# Reshaping a nanobody against a DUF192 protein

The target is a DUF192 domain-containing protein from Roseibium aggregatum, possibly just one domain of it: MAAGGEIPLPTEDLTIATEKGPQQFTVEVAATDEQKAKGLMFRERMALNQGMLFLFQAAGERYFWMKNTPLSLDIIFIDDRGSIISIAEGTTPYSETVIPSQGAAKYVLELLAGTSRRLGIKPGDQVQSSSIK

The starting binder is a nanobody: QVQLVETGGGLVQAGGSLRLSCATSGFISRVMVSGWYRQAPGKERELVASINFLGRLNYADSVKGRFTISRDNAKNTISLEMNSLKPDDTAVYYCNIQRLLGSTSDNWGQGTQVTVSS

Predicted complex (target, then binder):
């Protein structure tokens, strides 16, 4: 449990439109520099329908890594229209290998590794949430 | 703390030129992308030009052939040379760097106004 001095991240519902139909998640939202820098670092558990959505002020090349991150993740890069650009599947825990967006991303969604393959989430799929406009 | 300070903005006639400069100070390790963005009134902030850690350049279509981004690592500066300016280039221009500090990190300057008169 977090100490009383930490403020939990806001959450929101998020839907990905896939060939298998809509796939729904509840995501924590990382919007400030500190929230994004921490990300899912040190997080040891996350439910299959949970994730983290990173918000940037403008679309651009994005670079992520798995430093201090125990969970294996699918990192999903999303353009300013809410369309998935690329997916880094099954990232290696604790790796300091740099992971590029391979395009201009305004949002990044982190899910548990394997989620994209299991649910048929692919580049080009549309992502919808209150934060993605 | 990283501080980004833009200079070189101002009022210029259409067809004119300006050179923007962005000085970076503080701890600047693991910079992955350096760039210039702009935001006109009532519009969203958009990429103008960027240079990544491998030296790859990226320009918005609306500025290709007219704008040039450069980086001087010895002086910790990022510059935008803007030629053949148009009224549609009027905006606040922001310097930006993205670092790998933790998962990711995004740092912005406070912006400099560029106004292009017809």
């Amino acid at each position: 449990m977090a100490a009383g001095g930490e403020i939990p991240l806001p959450t929101e519902d998020l839907t990905i439109a896939t060939e298998k139909g809509p796939q729904q998640f509840t995501v924590e939202v990382a919007a400030t520099d500190e929230q994004k820098a921490k990300g899912l670092m040190f997080r040891e558990r996350m439910a299959l329908n949970q994730g983290m959505l990173f918000l940037f002020q403008a679309a651009g090349e994005r670079y992520f890594w798995m430093k201090n991150t125990p969970l294996s993740l699918d990192i999903i890069f999303i353009d300013d229209r809410g369309s998935i650009i690329s997916i880094a599947e099954g990232t290696t825990p604790y790796s300091e290998t740099v992971i590029p967006s391979q395009g201009a991303a305004k949002y990044v969604l982190e899910l548990l590794a394997g989620t994209s393959r299991r649910l048929g989430i692919k580049p080009g799929d549309q992502v919808q949430s209150s934060s993605i406009k | 703390q990283v501080q980004l300070v833009e200079t070189g903005g101002g009022l210029v006639q259409a067809g004119g030129s300006l050179r923007l400069s962005c000085a970076t100070s503080g701890f600047i390790s693991r910079v992955m992308v350096s760039g210039w963005y702009r935001q006109a009134p009532g519009k969203e902030r958009e990429l103008v030009a960027s240079i990544n850690f491998l030296g790859r350049l990226n320009y918005a279509d609306s500025v290709k052939g007219r704008f040039t981004i450069s980086r001087d690592n010895a002086k910790n500066t990022i510059s935008l040379e803007m030629n053949s300016l148009k009224p549609d280039d009027t905006a606040v221009y922001y310097c930006n760097i993205q670092r790998l500090l933790g998962s990711t990190s995004d740092n912005w300057g406070q912006g400099t106004q560029v106004t292009v008169s017809s």

Residues are numbered sequentially along each chain, not by an antibody scheme. All structures and binding effects here come from computation, not from laboratory measurement.

The site centers on a target loop running from Gln57 to Lys67, which carries the charged Glu61 and Arg62 and the aromatic Tyr63, Phe64 and Trp65. A helix bearing Asp33, Lys36 and Ala37 sits nearby. The nanobody's CDR3 contacts both loop and helix, CDR1 and CDR2 gather around Tyr63, and the framework reaches the target's Gln57, Ala58 and Lys106.

## 1. V33L + D106E

In the binder, Val33 of CDR1 rests against the target's Tyr63, while Asp106 of CDR3 touches Phe56 and forms a salt bridge with Arg62. The pair of changes is predicted to be advantageous, and this candidate becomes the current lead.

Glu106 keeps the salt bridge but leaves Phe56, and Leu33 only grazes Glu61 and Tyr63. The binder's Ser103 gains a backbone hydrogen bond with the target's Trp65. The longer acid may let CDR3 settle more comfortably, though neither change is tested alone.

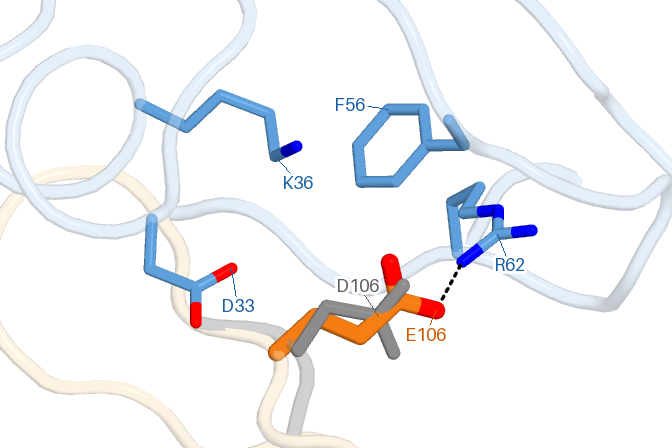
D106E with the target's Asp33, Lys36, Phe56 and Arg62, showing the old side chain in gray, the new one in orange and target residues in blue. The close-ups each come from a single predicted structure, whose polar contacts are dashed; the description keeps to bonds found in a majority of the models.

## 2. G102N + T104F

Gly102 in CDR3 hydrogen-bonds through its backbone to the target's Trp65. Thr104 lies against Lys36, Phe54 and Phe64, and bonds to the backbones of Ala37 and Tyr63. Computed binding goes down.

Asn102 adds contact with Ala37 and Met41, and Phe104 finds aromatic company in Phe56 and Phe64. But phenylalanine has no hydroxyl to offer Tyr63, and the binder's Ser103 loses its bond to Trp65. The extra packing may not repay those losses.

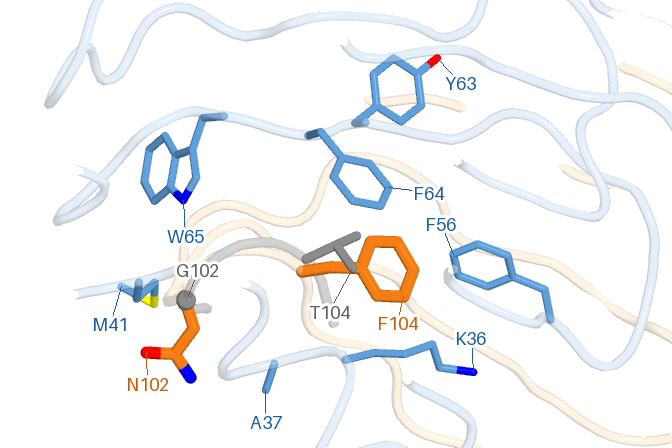
G102N + T104F with the target's Lys36, Ala37, Met41, Phe56, Tyr63, Phe64 and Trp65.

## 3. L100V + E106D

CDR3's Leu100 nestles among the target's Tyr63, Phe64, Trp65 and Val98, and Glu106 pairs with Arg62. With both shortened, the candidate scores far below the current lead.

No reliable bound arrangement emerges, so there are no new contacts to read. Since the starting design docked with Asp106, valine's shorter reach into the hydrophobic patch is a plausible suspect.

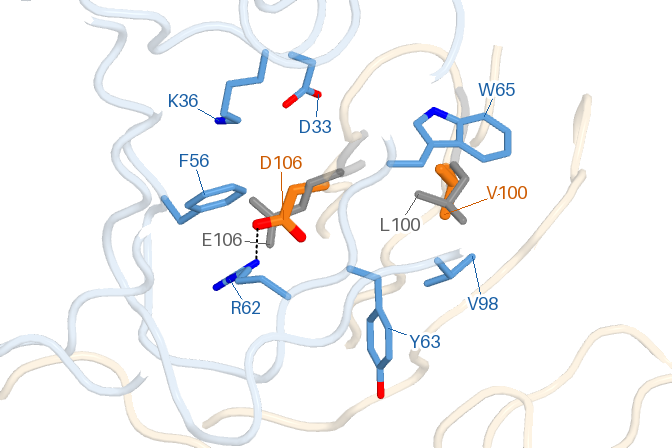
L100V + E106D with the target's Phe56, Arg62, Tyr63, Trp65 and Val98.

## 4. S103K

The binder's Ser103 hydrogen-bonds to the target backbone at Ala37, Lys38 and Trp65. Lysine is predicted to be tolerated, with no clear gain, so the current lead keeps serine.

Lys103 stretches past the target's Ala37, Gly39, Met41, Phe54 and Phe64 to form a salt bridge with Glu110, while the Lys38 bond disappears. The cost of confining a flexible, charged side chain may cancel what it gains.

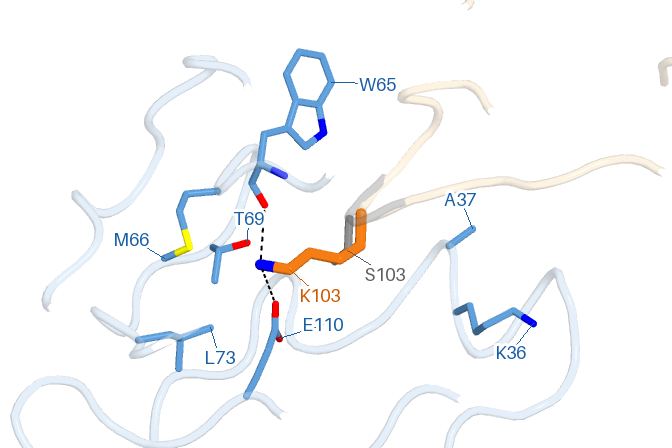
S103K with the target's Ala37, Trp65, Met66, Thr69, Leu73 and Glu110.

## 5. M32P + E106D

Met32 in CDR1 leans on the target's Tyr63 and Val98, and the binder's Glu106 holds Arg62. This combination is expected to be a much weaker binder.

Its position on the target cannot be modelled with confidence. Proline could bend CDR1 and remove methionine's hydrophobic reach, but Asp106 has now appeared in two such candidates and may share the responsibility.

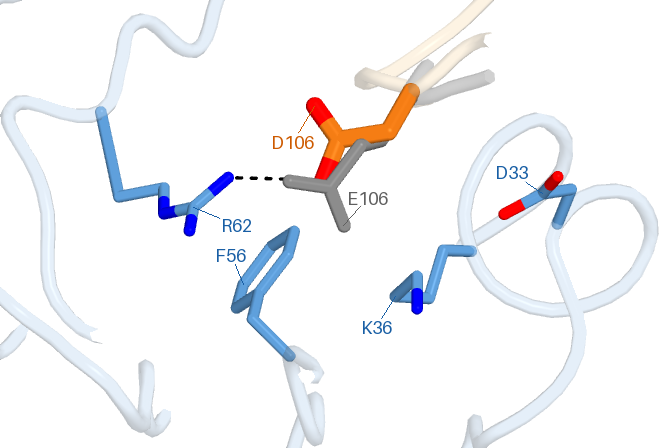
E106D with the target's Asp33, Lys36, Phe56 and Arg62.

## 6. G102A + E106S

These CDR3 changes replace Gly102, whose backbone bonds to the target's Trp65, and Glu106, the partner of Arg62. Together they are predicted to be severely damaging.

The prediction settles on no trustworthy complex. Serine cannot form a salt bridge, and alanine may restrict a backbone that needs glycine's freedom. Either could contribute.

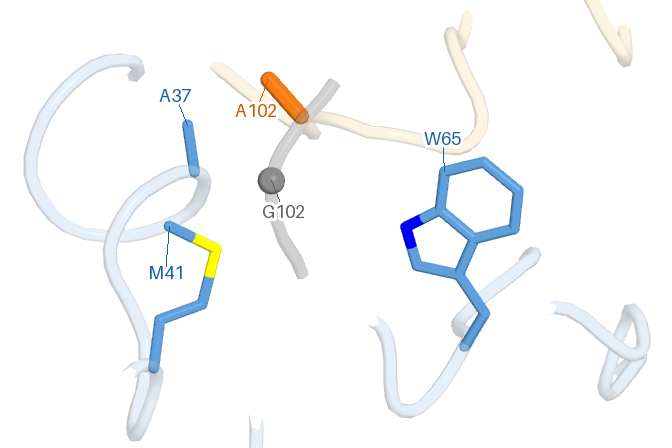
G102A, laid onto the earlier design's pose, with the target's Ala37, Met41 and Trp65.

## 7. L100R

Here only the binder's Leu100 changes, at its seat among the target's Tyr63, Phe64, Trp65 and Val98. Computed binding goes down sharply.

Arg100 still meets Trp65 and Val98, but loses Tyr63 and Phe64 and finds no salt bridge. This patch seems to want a nonpolar side chain of leucine's size and shape, which would also fit the earlier valine result.

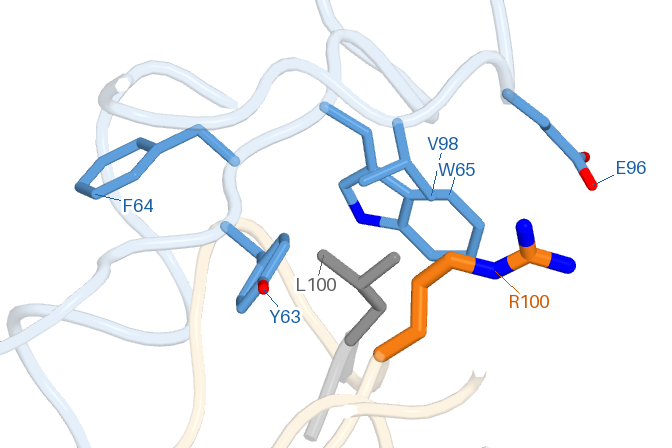
L100R with the target's Tyr63, Phe64, Trp65, Glu96 and Val98.

## 8. G102L

The binder's Gly102 engages the target through its backbone bond to Trp65. With leucine there, the nanobody is predicted to bind far more weakly.

Leu102 preserves that bond and adds contact with Ala37 and Met41, yet neighboring Ser103 loses its bonds to the target's Lys38 and Trp65. Asn102 also came with the loss of Ser103's Trp65 bond, suggesting that a side chain here nudges CDR3 out of place.

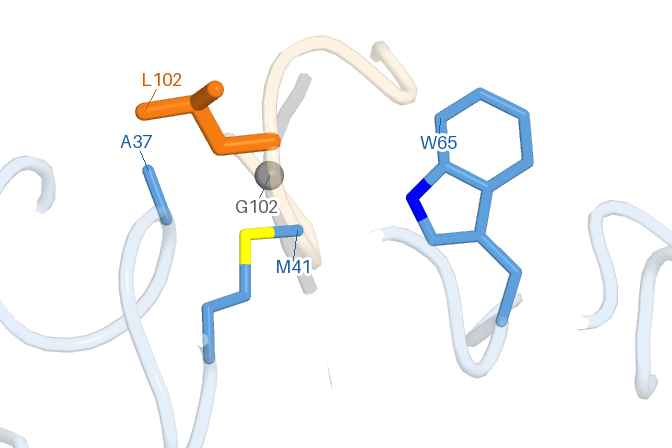
G102L with the target's Ala37, Met41 and Trp65.

## 9. Q98V

Gln98 in CDR3 hydrogen-bonds to the backbone of the target's Glu61 and lies along Arg62. The valine candidate scores below the current lead.

Val98 makes only glancing contact with Glu61, Arg62 and Tyr63. Being short and nonpolar, it cannot replace the amide's hydrogen bond, which probably explains the drop.

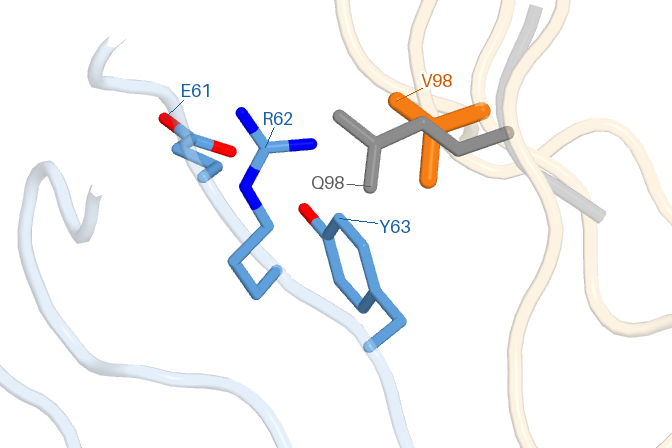
Q98V with the target's Glu61, Arg62 and Tyr63.

## 10. L33M

CDR1's Leu33 brushes the target's Glu61 and Tyr63. Computed binding stays about level with methionine, and leucine is retained.

Met33 rests more fully against Tyr63, to no evident benefit. Either hydrophobic side chain appears to suit this spot.

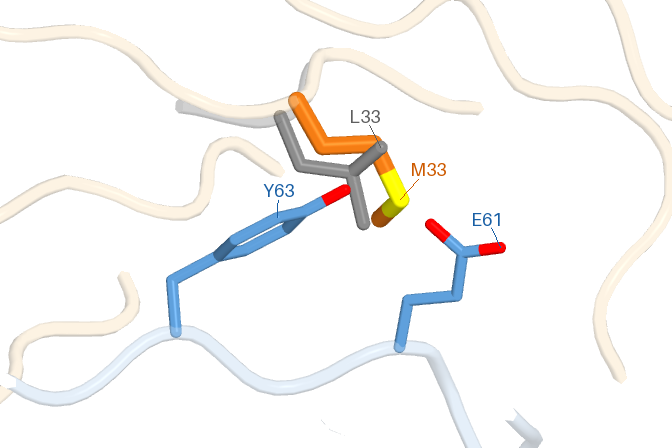
L33M with the target's Glu61 and Tyr63.

## 11. S103G + N107R

In CDR3, Ser103 bonds to the target backbone at Ala37, Lys38 and Trp65, while Asn107 just skims Asp33. The candidate is predicted to bind more tightly and takes over as the current lead.

Gly103 keeps only the Ala37 bond, Arg107 has no lasting partner, and Thr104 loses its bond to the target's Tyr63. Elsewhere, the binder's Leu33 settles against Tyr63, Asn52 hydrogen-bonds to it, and Leu101's backbone bonds to Lys67. These shifts also appeared in candidate 2, so the contacts do not clearly explain the gain.

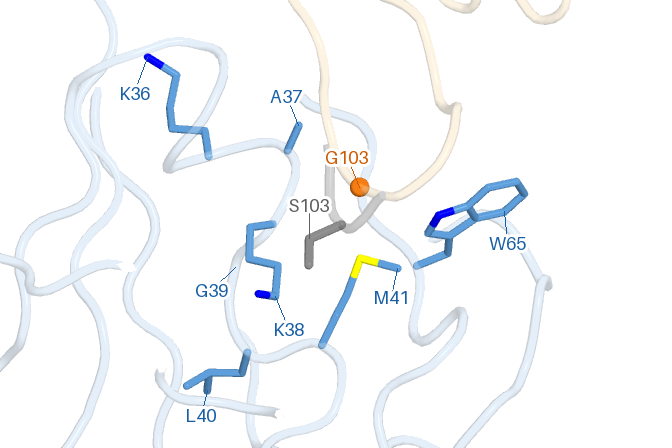
S103G with the target's Ala37, Lys38, Gly39, Met41 and Trp65.

## 12. R30S + F53N

Arg30 in CDR1 lightly touches the target's Trp65, and Phe53 in CDR2 sits against Tyr63. The changes are predicted to be damaging.

Neither small polar replacement holds on to the target, and the binder's Asn52 loses its bond to Tyr63. Uncovering these aromatic rings is the likely cost, though the two changes cannot be separated.

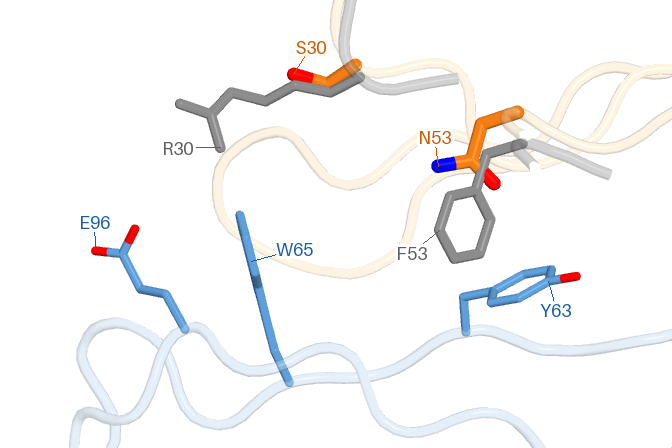
R30S + F53N with the target's Tyr63, Trp65 and Glu96.

## 13. N52I + S105Y

CDR2's Asn52 hydrogen-bonds to the target's Tyr63, and CDR3's Ser105 has faint contact with Asp33. This candidate scores far below the current lead.

Ile52 loses the hydrogen bond and merely grazes Glu61 and Tyr63, while Tyr105 presses against Ala37. The missing polar group or new bulk beside the target helix could be responsible, but the size of the drop is not obvious from the contacts.

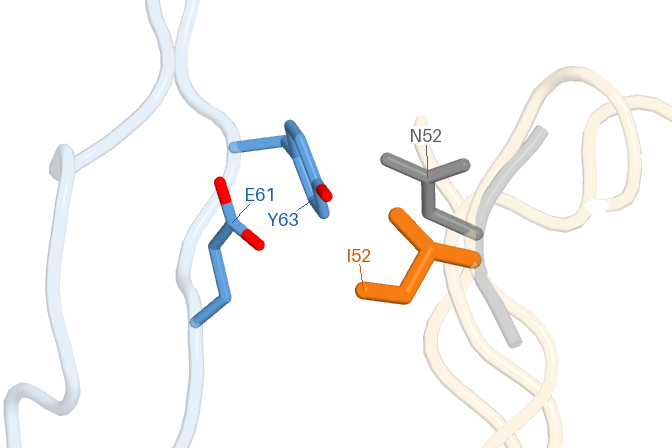
N52I with the target's Glu61 and Tyr63.

## 14. G103R

The binder's Gly103 has a backbone hydrogen bond with the target's Ala37. With arginine in its place, computed binding goes up, making this the current lead.

Arg103 keeps that bond, adds bonds to the Trp65 backbone, runs along Ala37, Met41, Phe64 and Thr69, and forms a salt bridge with Glu110. The binder's Arg107 now pairs with the target's Asp33, and Thr104 regains Tyr63, although Asn52, Leu101 and Thr104 each give up a hydrogen bond.

Lysine reached Glu110 without a clear gain, so charge alone seems insufficient. Arginine's broad, hydrogen-bonding tip may fit better, though lysine was tried in a design lacking Arg107.

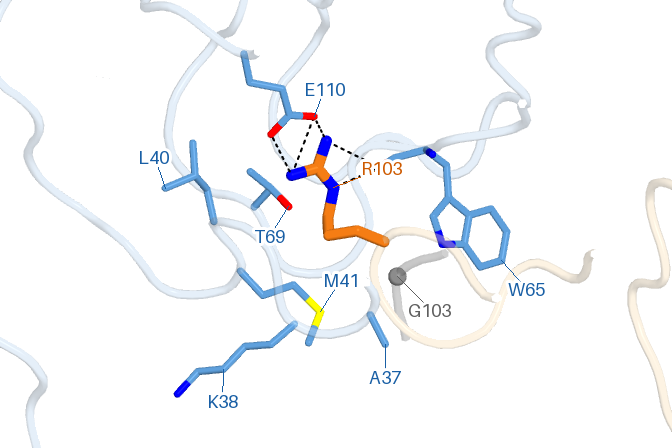
G103R with the target's Ala37, Met41, Trp65, Thr69 and Glu110.

## 15. R30F + T104V

The binder's Arg30 now lies against the target's Trp65, and Thr104 contacts Lys36 and Phe64 while bonding to the Tyr63 backbone. The candidate is expected to be a weaker binder.

Phe30 keeps the Trp65 contact, and Val104 adds Phe54, Phe56 and a backbone bond with Ala37. However, the Tyr63 bond goes, as does Arg103's backbone-to-backbone bond with Trp65. The echo of Phe104 suggests that threonine's hydroxyl is useful, though neither replacement was tested alone.

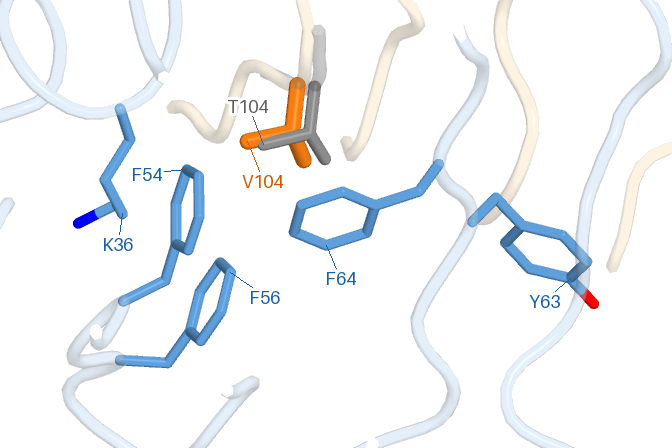
T104V with the target's Lys36, Phe54, Phe56, Tyr63 and Phe64.

## 16. L33E + F53L

Leu33 in CDR1 contacts the target's Glu61 and Tyr63, and Phe53 in CDR2 also meets Tyr63. Computed binding goes down, so the current lead stands.

Glu33 hydrogen-bonds to Tyr63 and the binder's Gln98 gains a bond to Arg62, but Leu53 falls out of contact. Losing the aromatic partner for Tyr63 may hurt, as may placing an acid near the target's Glu61.

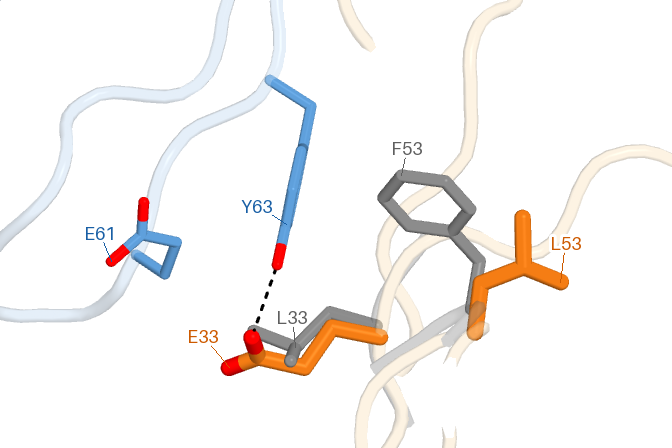
L33E + F53L with the target's Glu61 and Tyr63.

## What this target wants

The best design is candidate 14, which carries V33L + S103R + D106E + N107R relative to the start. It is predicted to bind far more tightly than the starting nanobody, with a confidently modelled interface.

Its sequence is: QVQLVETGGGLVQAGGSLRLSCATSGFISRVMLSGWYRQAPGKERELVASINFLGRLNYADSVKGRFTISRDNAKNTISLEMNSLKPDDTAVYYCNIQRLLGRTSERWGQGTQVTVSS

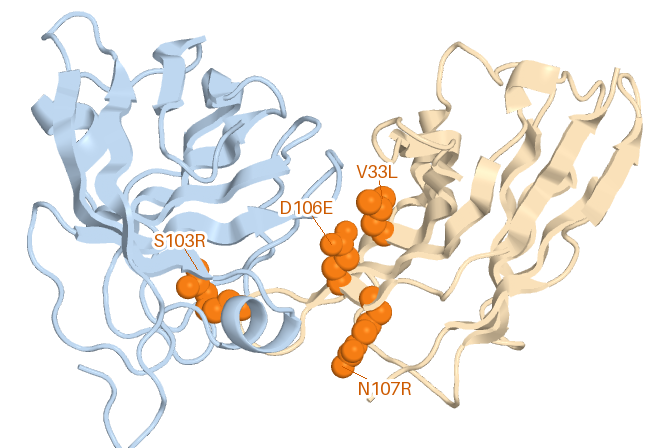
The whole final complex, with the target in pale blue, the binder in pale orange and side chains that differ from the start as orange spheres.

The predictions favor an interface carried mainly by CDR3. Changes made singly support leucine at binder position 100 for the aromatic patch, glycine at 102 beside the target's Trp65, arginine at 103 reaching Glu110, and glutamine at 98 bonding to the Glu61 backbone.

Combined changes point, less firmly, to threonine at 104 for its hydroxyl, glutamate at 106 for the target's Arg62, and arginine at 107 for Asp33. Around the target's Tyr63, the predictions favor keeping the binder's Met32, Asn52 and Phe53, with leucine or methionine at 33. The framework contacts were never varied.

They argue against charge or a shorter side chain at binder position 100, bulk at 102, and giving up hydrogen bonds at 98 or 104 for nonpolar contact. On this surface, touching more of the target often brings no predicted benefit when it disturbs CDR3's hydrogen bonds to the target backbone.